The target is the Tail terminator from an unclassified member of the Caudoviricetes, the tailed phages.

Target sequence: MAPRLKLQELLETILGSSEVYFQPGAQVTMDYPAIVYNVDGLDTEWADNLAYKQDVEYQVVVIHRDPDNEVWREVGRLPKSSLQRTQVVGNLNHYYFNISF

The binder is a nanobody, and its starting sequence is: QVQLVESGGGSVQAGGSLRLSCAASGQTSRIIYMGWFRQAPGKEREGVAALFTFLEITYYADSVKGRFTVSLDNAKNTVYLQMNSLKPEDTALYYCAAAIRVIEDQLEVSDYDYWGQGTQVTVSA

The two are predicted to dock like this:
Amino acid sequence: MAPRLKLQELLETILGSSEVYFQPGAQVTMDYPAIVYNVDGLDTEWADNLAYKQDVEYQVVVIHRDPDNEVWREVGRLPKSSLQRTQVVGNLNHYYFNISF
Amino acid sequence: QVQLVESGGGSVQAGGSLRLSCAASGQTSRIIYMGWFRQAPGKEREGVAALFTFLEITYYADSVKGRFTVSLDNAKNTVYLQMNSLKPEDTALYYCAAAIRVIEDQLEVSDYDYWGQGTQVTVSA
């Protein structure tokens, strides 16, 4: 299974629904809570002048009406996950993570 | 629901090796961590090794580091515990466990949701 599809499955498991969107277009209608994630970088490790290992850096945004939700805490406990910032837009809390996967 | 069945236990002399297996069935796509735990007579159950299934990141108790290796075969939904250089103090009932949530301590008994019945490992001097 491709690494991004493993991450998709993991985020759906944490969220408890299929409202997990990879790089959605502006016209996508979402139900909340939701997770939106985008590629934000590529980390390449080299051995013997060849690409040895590549991790993709993702921005992962948890979007939730309830400020006391457990979803953002679970995402924060993932290996190689780091909370970067939070923001409130309308009645929705946004939790921005960097996740290397 | 997740079902876990351990196998591979037995008796071995100190210095020997055993490989334990834990076959998972049911809603296995929900499993985030698999762990091995053990309980010696008169003692509390303790964490031995664990694995984050999505990247195969591993965790070990200090007492088994360098001797035990946990691994996953995704095709068979089976986690293994390779136990080398066994000591009499490794004698215990070994349990497989699964967590369906992201947990704080990968070797903490109370963080795991599903458990197997256990398989006995006996190491003689």

Everything below, structures and outcomes alike, is computed rather than measured: each verdict is a model's estimate of how well the two proteins fit together.

The first step makes two mutations, Tyr33 to Val in CDR1 and Val102 to His in CDR3. The predicted verdict on the pair is strongly reduced binding, so the parent sequence stays as it is. In the parent, the binder's Val102 nestles against the target's Ile14, Glu74, Arg77 and Leu78, and its backbone hydrogen-bonds to Glu74 and Arg77. Tyr33 only grazes Arg77 and Pro79. With both changed, the model settles on no reliable placement, so there are no new contacts to read. One plausible reason is that polar His suits the greasy part of this pocket less well than Val, but the pair cannot be split.

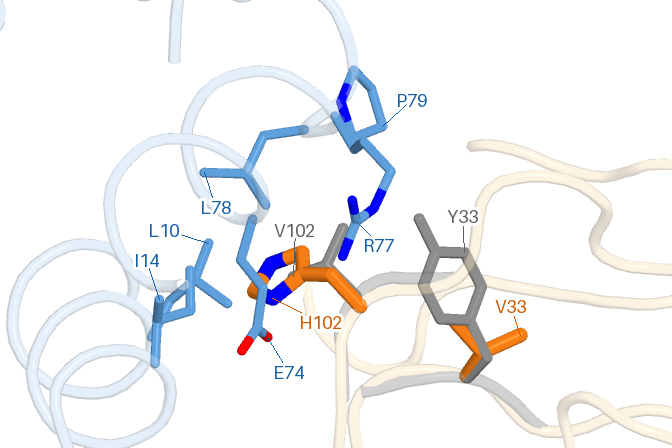
Tyr33 to Val and Val102 to His, laid onto the earlier pose near target residues Ile14, Glu74, Arg77 and Leu78, with old side chains gray, new ones orange and the target blue. Dashes in these pictures mark polar contacts in a single prediction; the description keeps to bonds found in a majority of the models.

The second step is a single mutation in CDR2, Leu55 to Tyr. The Leu55 to Tyr variant is a drop; it is predicted to bind the target much worse. Leu55 rests on the target's Phe101, at the end of a strand. Tyr55 keeps that contact, adds Lys53 and Lys80, and hydrogen-bonds to the target's Asp55. On paper this is a richer set of contacts, and they do not explain the loss. The larger side chain may simply fit poorly here.

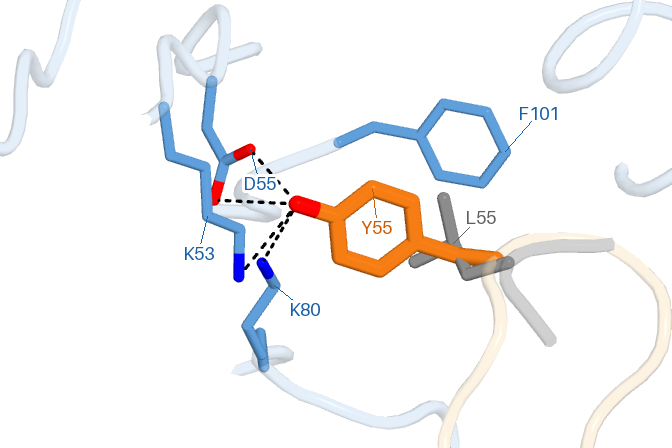
Leu55 to Tyr, beside target residues Lys53, Asp55, Lys80 and Phe101.

The third step combines Leu55 to Tyr with Val102 to His. Carrying both, the modelled complex appears far less stable than the parent, which is kept. Again the model offers no dependable pose, so the contacts of Leu55 with Phe101 and of Val102 with the second helix cannot be compared with anything new. Leu55 to Tyr does similar harm alone, so this result says little about what His102 adds.

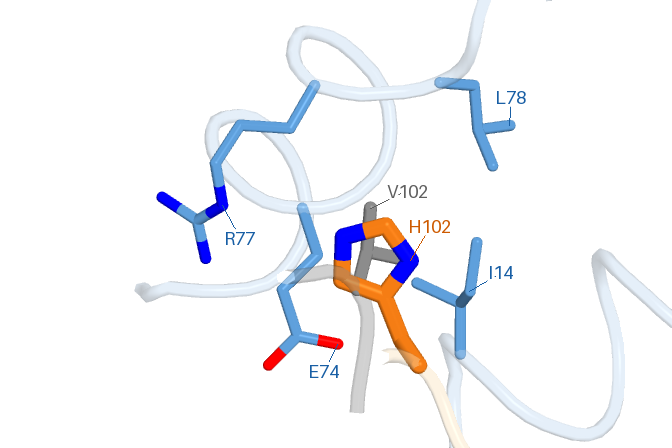
Val102 to His, beside target residues Ile14, Glu74, Arg77 and Leu78.

The fourth step tries a different aromatic at the same CDR2 position, Leu55 to Trp, together with Ile100 to Phe in CDR3. Predicted binding of the target deteriorates, though less severely than in the steps before, and neither mutation is carried forward. Trp55 reaches the target's Leu10, Pro79, Ile99 and Phe101, and the binder's Phe52 gains a contact with Leu10. Residue 100 lightly touches Thr13 before and after. More surface is covered without a better outcome; bulk at position 55 may again be the problem, although Phe100 could share the blame.

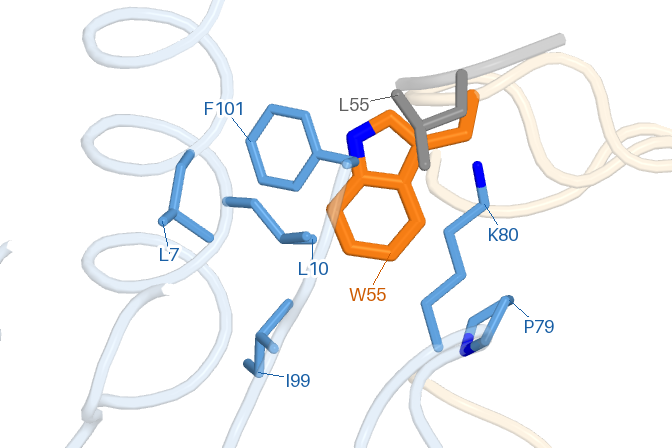
Leu55 to Trp, beside target residues Leu10, Pro79, Ile99 and Phe101.

The fifth step makes two CDR3 mutations, Glu104 to Tyr and Glu108 to Arg. Under this pair, predicted affinity for the target goes up, and both mutations enter the parent sequence. Glu104 already lies against the target's Arg77; Tyr104 keeps that contact and adds a hydrogen bond to the same residue. Position 108 has no steady contact with the target in either form. The new hydrogen bond is a reasonable explanation, but Arg108 changes the binder's charge and may contribute too.

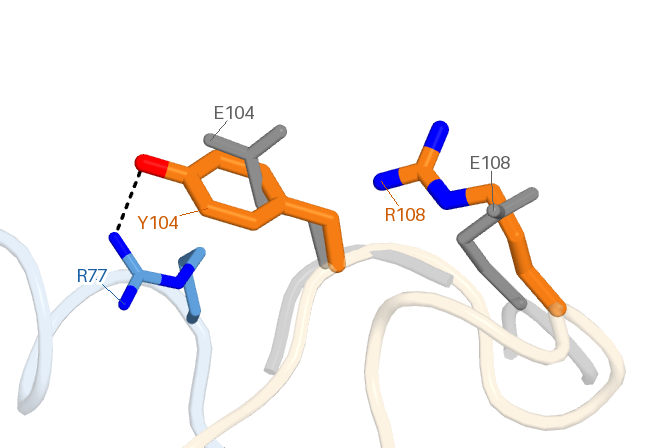
Glu104 to Tyr and Glu108 to Arg, with target residue Arg77.

The sixth step changes one CDR2 residue, Phe54 to Met. With Met54 in place, the target is predicted to be engaged much worse than by the parent, which stands. Phe54 lies over the target's first helix, against Lys6, Glu9 and Leu10, and also meets Phe101. Met54 keeps most of this but loses Glu9, and the backbone of Val102 loses its hydrogen bond to Glu74. Met is greasy but not aromatic, so it probably fills this site less well than a flat ring.

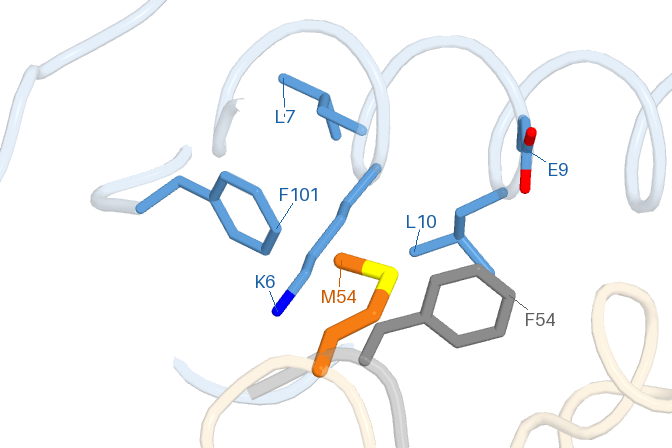
Phe54 to Met, beside target residues Lys6, Glu9, Leu10 and Phe101.

The seventh step pairs Ile32 to Trp in CDR1 with Ile103 to Val in CDR3. The predicted verdict is strongly reduced binding, and the parent is unchanged. Ile32 sits against Leu10 and Thr13 on the target's first helix, while Ile103 only brushes Arg77. No trustworthy pose emerges for the double mutant. Trp is much larger than Ile and may not fit the space, whereas Ile to Val is a mild change, but the step does not test them separately.

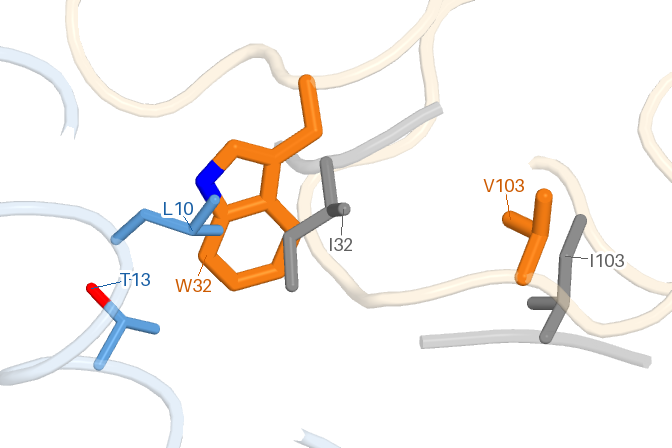
Ile32 to Trp and Ile103 to Val, near target residues Leu10 and Thr13.

The eighth step joins Phe54 to Glu in CDR2 with Val102 to Tyr in CDR3. The double variant is a drop; it is predicted to bind the target much worse. Both positions lie at the heart of the parent's contacts, Phe54 on the first helix and Phe101, Val102 between the two helices. The model finds no convincing arrangement for the replacements. A negative charge at 54 would sit near the target's Glu9, an unfavorable pairing, but how the harm divides between the two is unknown.

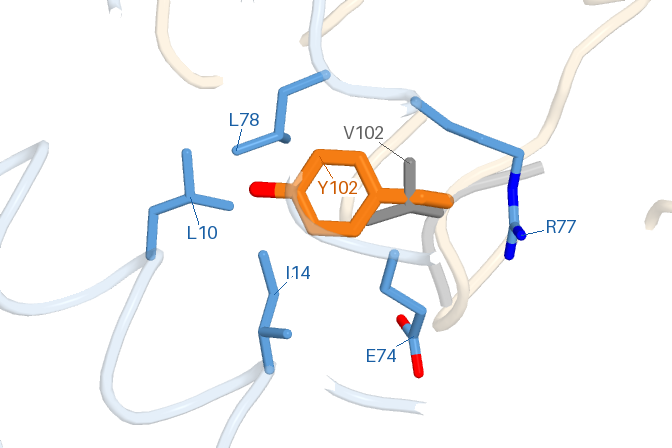
Val102 to Tyr, laid onto the earlier pose beside target residues Ile14, Glu74, Arg77 and Leu78.

The ninth step makes Ile32 to Leu in CDR1 and Gln106 to Glu in CDR3. Carrying both, the modelled complex appears far less stable than the parent, so neither is kept. Leu32 has only a light hold on Leu10 and Thr13, where Ile32 was snug, and the binder's Phe54 loses its contact with Phe101. Residue 106 has no steady target contact either way. The two side chains at 32 are equally greasy, so their different branching may matter, with Glu106 a possible contributor.

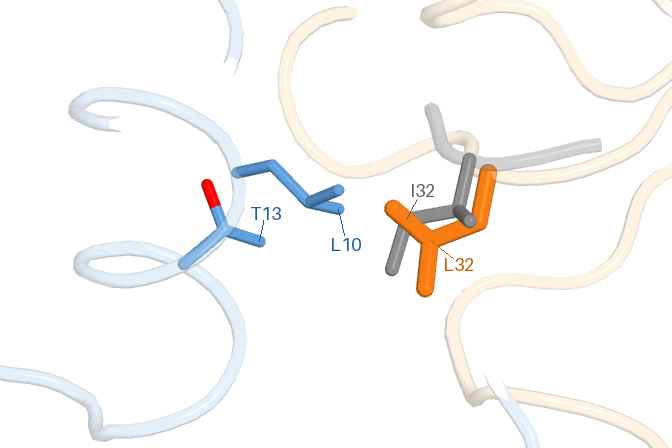
Ile32 to Leu, beside target residues Leu10 and Thr13.

The tenth step makes Leu55 to Gln in CDR2 and Ile100 to Thr in CDR3. Predicted binding of the target improves, and both mutations join the parent sequence. Gln55 still rests on Phe101, and Thr100 lightly touches Thr13. Elsewhere, the binder's Arg101 now forms a salt bridge with the target's Glu74. That opposite-charge pairing is a plausible source of the gain, though the step does not show which mutation brings it about.

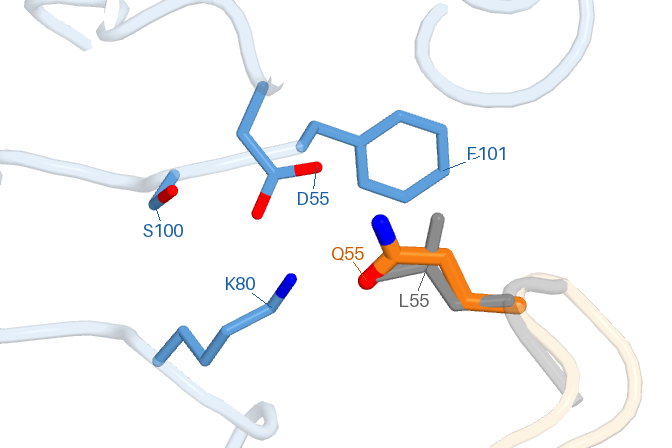
Leu55 to Gln, beside target residues Asp55, Lys80, Ser100 and Phe101.

The eleventh step combines Phe52 to Glu in CDR2 with Tyr104 to Ala in CDR3. Under this pair, predicted affinity for the target goes down sharply, and the parent stays. Phe52 covers the target's Leu10, Leu78 and Pro79; Glu52 holds none of them steadily. Ala104 keeps only a faint touch on Arg77, without the hydrogen bond, and Phe54 loses Phe101. A charged side chain is a poor match for such a greasy patch, which may explain much of the loss, but Ala104 is not ruled out.

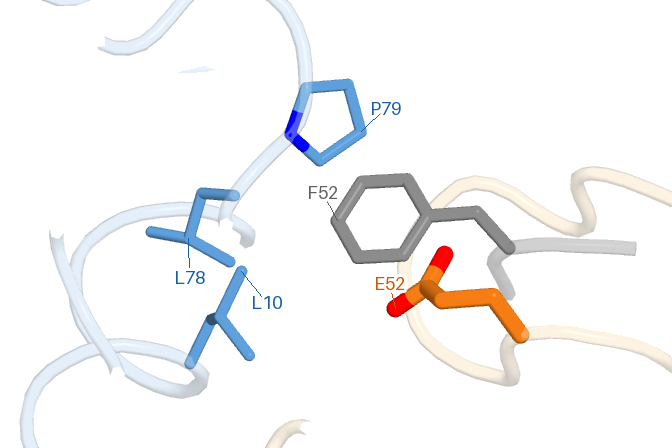
Phe52 to Glu, beside target residues Leu10, Leu78 and Pro79.

The twelfth step makes Gln55 to Glu in CDR2 and Asp105 to Asn in CDR3. With both in place, the target is predicted to be engaged about as well as by the parent, which is retained. Glu55 still meets Phe101 and gains a salt bridge with the target's Lys80, but it also lies close to the target's Asp55, which has the same charge. Attraction and repulsion may roughly cancel. Residue 105 has no steady target contact in either form.

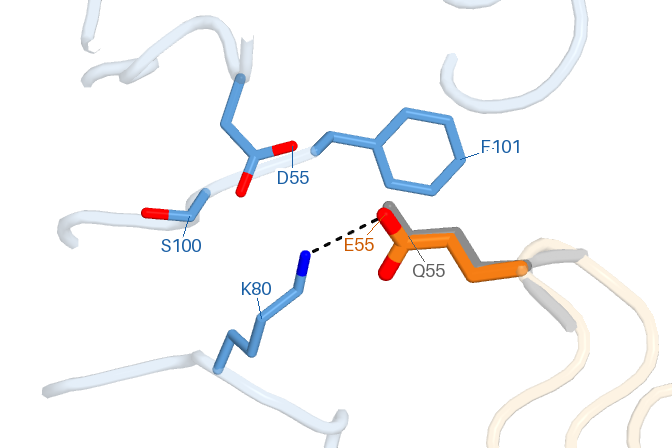
Gln55 to Glu, beside target residues Asp55, Lys80 and Phe101.

The thirteenth step pairs Ile32 to Leu in CDR1 with Ile57 to Pro in CDR2. The predicted verdict is strongly reduced binding, and neither mutation is carried forward. Leu32 again makes only light contact, now with Leu10, Thr13 and Ile14, and Phe54 again loses Phe101. Pro57 still packs against the target's Pro79, as Ile57 does. The weaker grip at 32 is the likelier reason, though Pro57 could also disturb the loop.

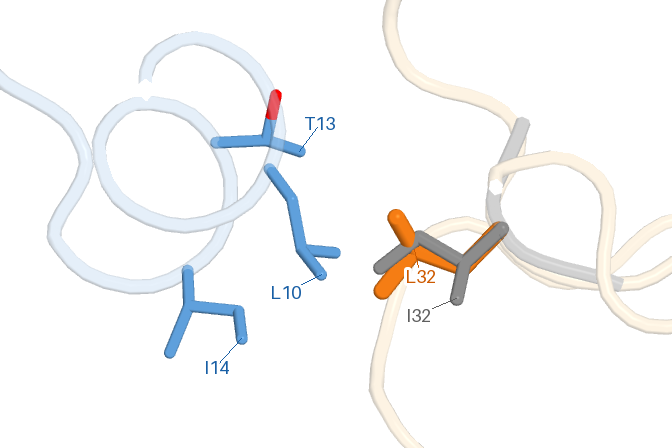
Ile32 to Leu, beside target residues Leu10, Thr13 and Ile14.

The fourteenth step is Phe54 to Arg alone, in CDR2. The Phe54 to Arg variant is a drop; it is predicted to bind the target much worse. Arg54 gains a salt bridge with Glu9 and a hydrogen bond to the backbone of Lys6, and it keeps Leu10 and Phe101. Meanwhile, the salt bridge between the binder's Arg101 and Glu74 disappears. The new polar contacts evidently do not make up for what is lost, perhaps because a charged chain cannot replace an aromatic ring in this mostly greasy spot.

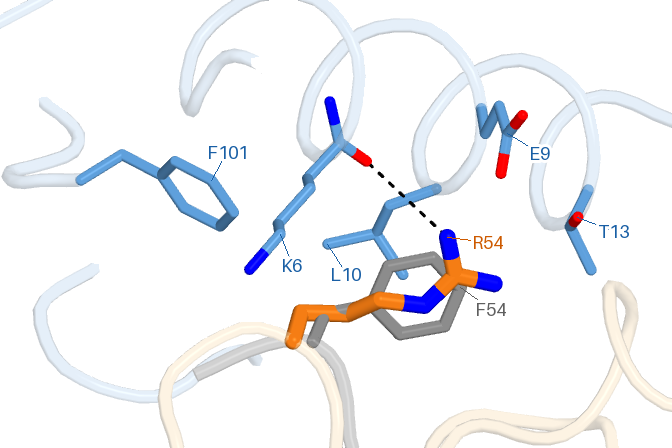
Phe54 to Arg, beside target residues Lys6, Glu9, Leu10 and Phe101.

The fifteenth step combines Phe52 to Met in CDR2 with Thr100 to Val in CDR3. Carrying both, the modelled complex appears less stable than the parent, which remains in place. Met52 keeps Leu10 and Pro79 but loses Leu78, and Val100 no longer touches Thr13. Phe54 also loses Phe101, and Arg101 its salt bridge with Glu74. Met is greasy enough for the patch but lacks the ring, which may matter; Val100 may also play a part.

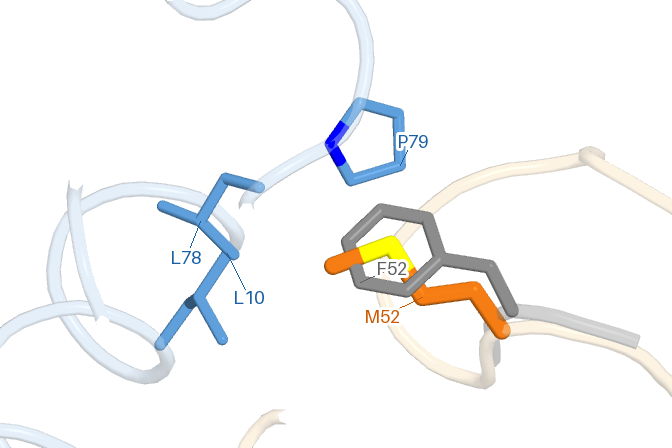
Phe52 to Met, beside target residues Leu10, Leu78 and Pro79.

The sixteenth step is Ser29 to Asp in CDR1. Predicted binding of the target remains comparable, so the parent keeps Ser29. This residue only skims Glu9 and Thr13 on the first helix. Asp29 comes close to Glu9, and two negative charges should repel, yet the predicted cost is negligible, perhaps because the position is at the edge of the interface.

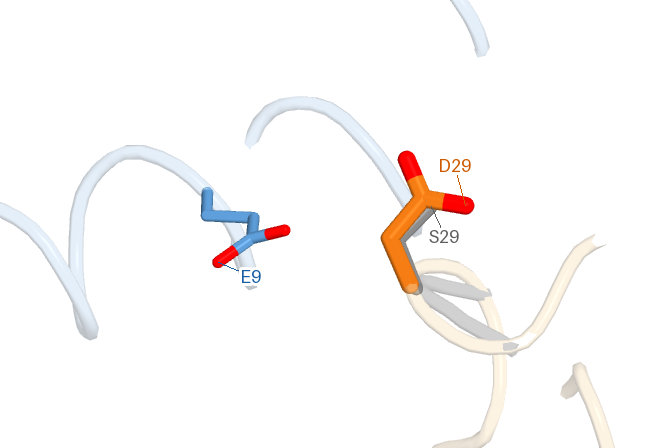
Ser29 to Asp, beside target residue Glu9.

The seventeenth step is Ile103 to Pro in CDR3. Under this single mutation, predicted affinity for the target goes up, and Pro103 enters the parent sequence. Ile103 merely brushes Arg77, whereas the backbone of Pro103 hydrogen-bonds to it. Proline is rigid, so it may help to hold the loop in a shape that suits this bond.

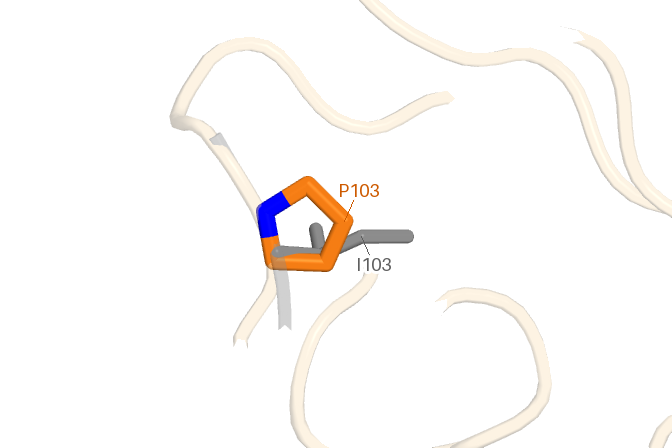
Ile103 to Pro, with no target residue close enough to be drawn.

The eighteenth step is Tyr104 to Ser in CDR3. With Ser104 in place, the target is predicted to be engaged about as well as by the parent, which is kept. The hydrogen bond to Arg77 goes, and only a slight touch remains. In this background, then, the contacts of Tyr104 seem to add little.

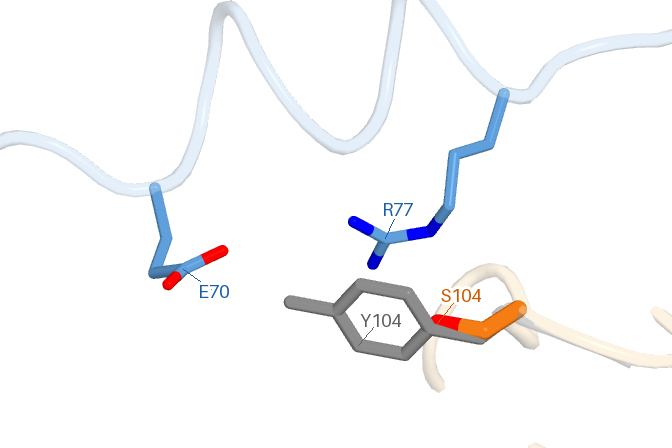
Tyr104 to Ser, beside target residues Glu70 and Arg77.

The nineteenth step is Tyr104 to Glu, which restores the starting residue at that position. The predicted verdict is unchanged binding, and the parent keeps Tyr104. Glu104 still lies against Arg77 without the hydrogen bond, while the binder's Arg101 packs against Glu74. Opposite charges at 104 and 77 may compensate for the lost bond.

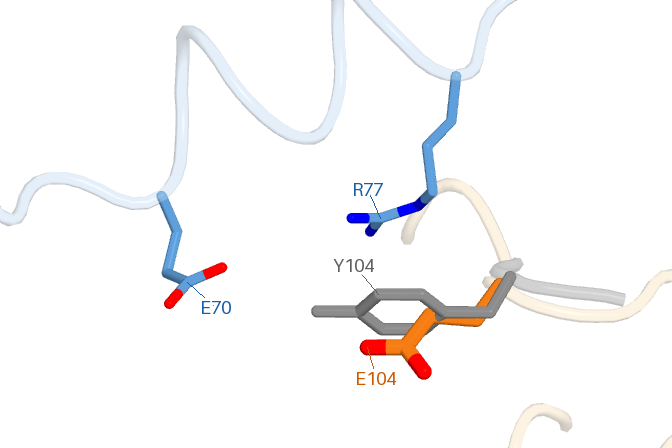
Tyr104 to Glu, beside target residues Glu70 and Arg77.

The best design overall is therefore the parent left by the seventeenth step, predicted to be far better than the start. It carries Leu55 to Gln, Ile100 to Thr, Ile103 to Pro, Glu104 to Tyr and Glu108 to Arg: QVQLVESGGGSVQAGGSLRLSCAASGQTSRIIYMGWFRQAPGKEREGVAALFTFQEITYYADSVKGRFTVSLDNAKNTVYLQMNSLKPEDTALYYCAAATRVPYDQLRVSDYDYWGQGTQVTVSA

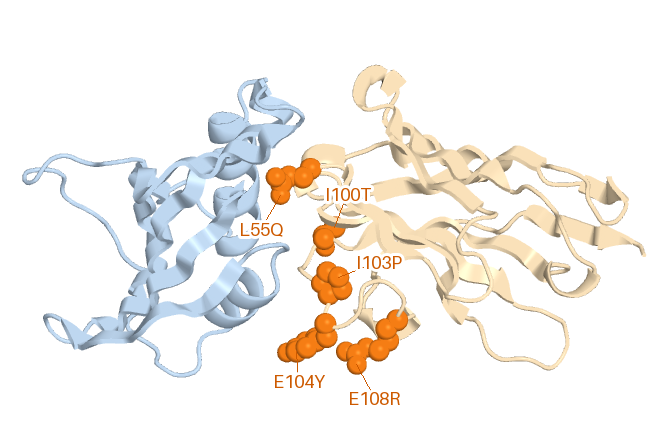
The whole final complex, with the target pale blue, the binder pale orange and the side chains that differ from the start as orange spheres.

What does this target want from a binder? The predictions favor a greasy, well-fitted core. Phe54 is the clearest case: Met and Arg each fail there alone, and Glu fails in a pair, so an aromatic ring looks best over Lys6, Glu9, Leu10 and Phe101. Phe52 seems to need the same character against Leu10, Leu78 and Pro79, since Glu and Met both lose, though always with a partner mutation. Ile32, against Leu10 and Thr13, tolerates neither Leu nor Trp in the pairs tried. Val102, between the helices, is best left small and greasy; His and Tyr appear only in losing pairs. Ile57 rests on Pro79, but its one replacement came with a change at 32, so its own needs remain open.

Position 55, over Phe101, favors a modest polar side chain. Gln is part of a winning pair and Glu holds level in another, while Tyr loses alone and Trp loses in company. Beside the second helix, the predictions favor Arg101 facing Glu74 and Pro103 offering its backbone to Arg77. Position 104 is forgiving: Tyr, Ser and Glu come out about equal in the later background, so the earlier gain with Arg108 cannot be credited to Tyr104 alone.

The things to avoid are charge in the greasy core, bulky aromatics at 55, and judging a mutation by its number of contacts: Tyr55 and Arg54 both gain polar bonds and are still predicted to bind much worse.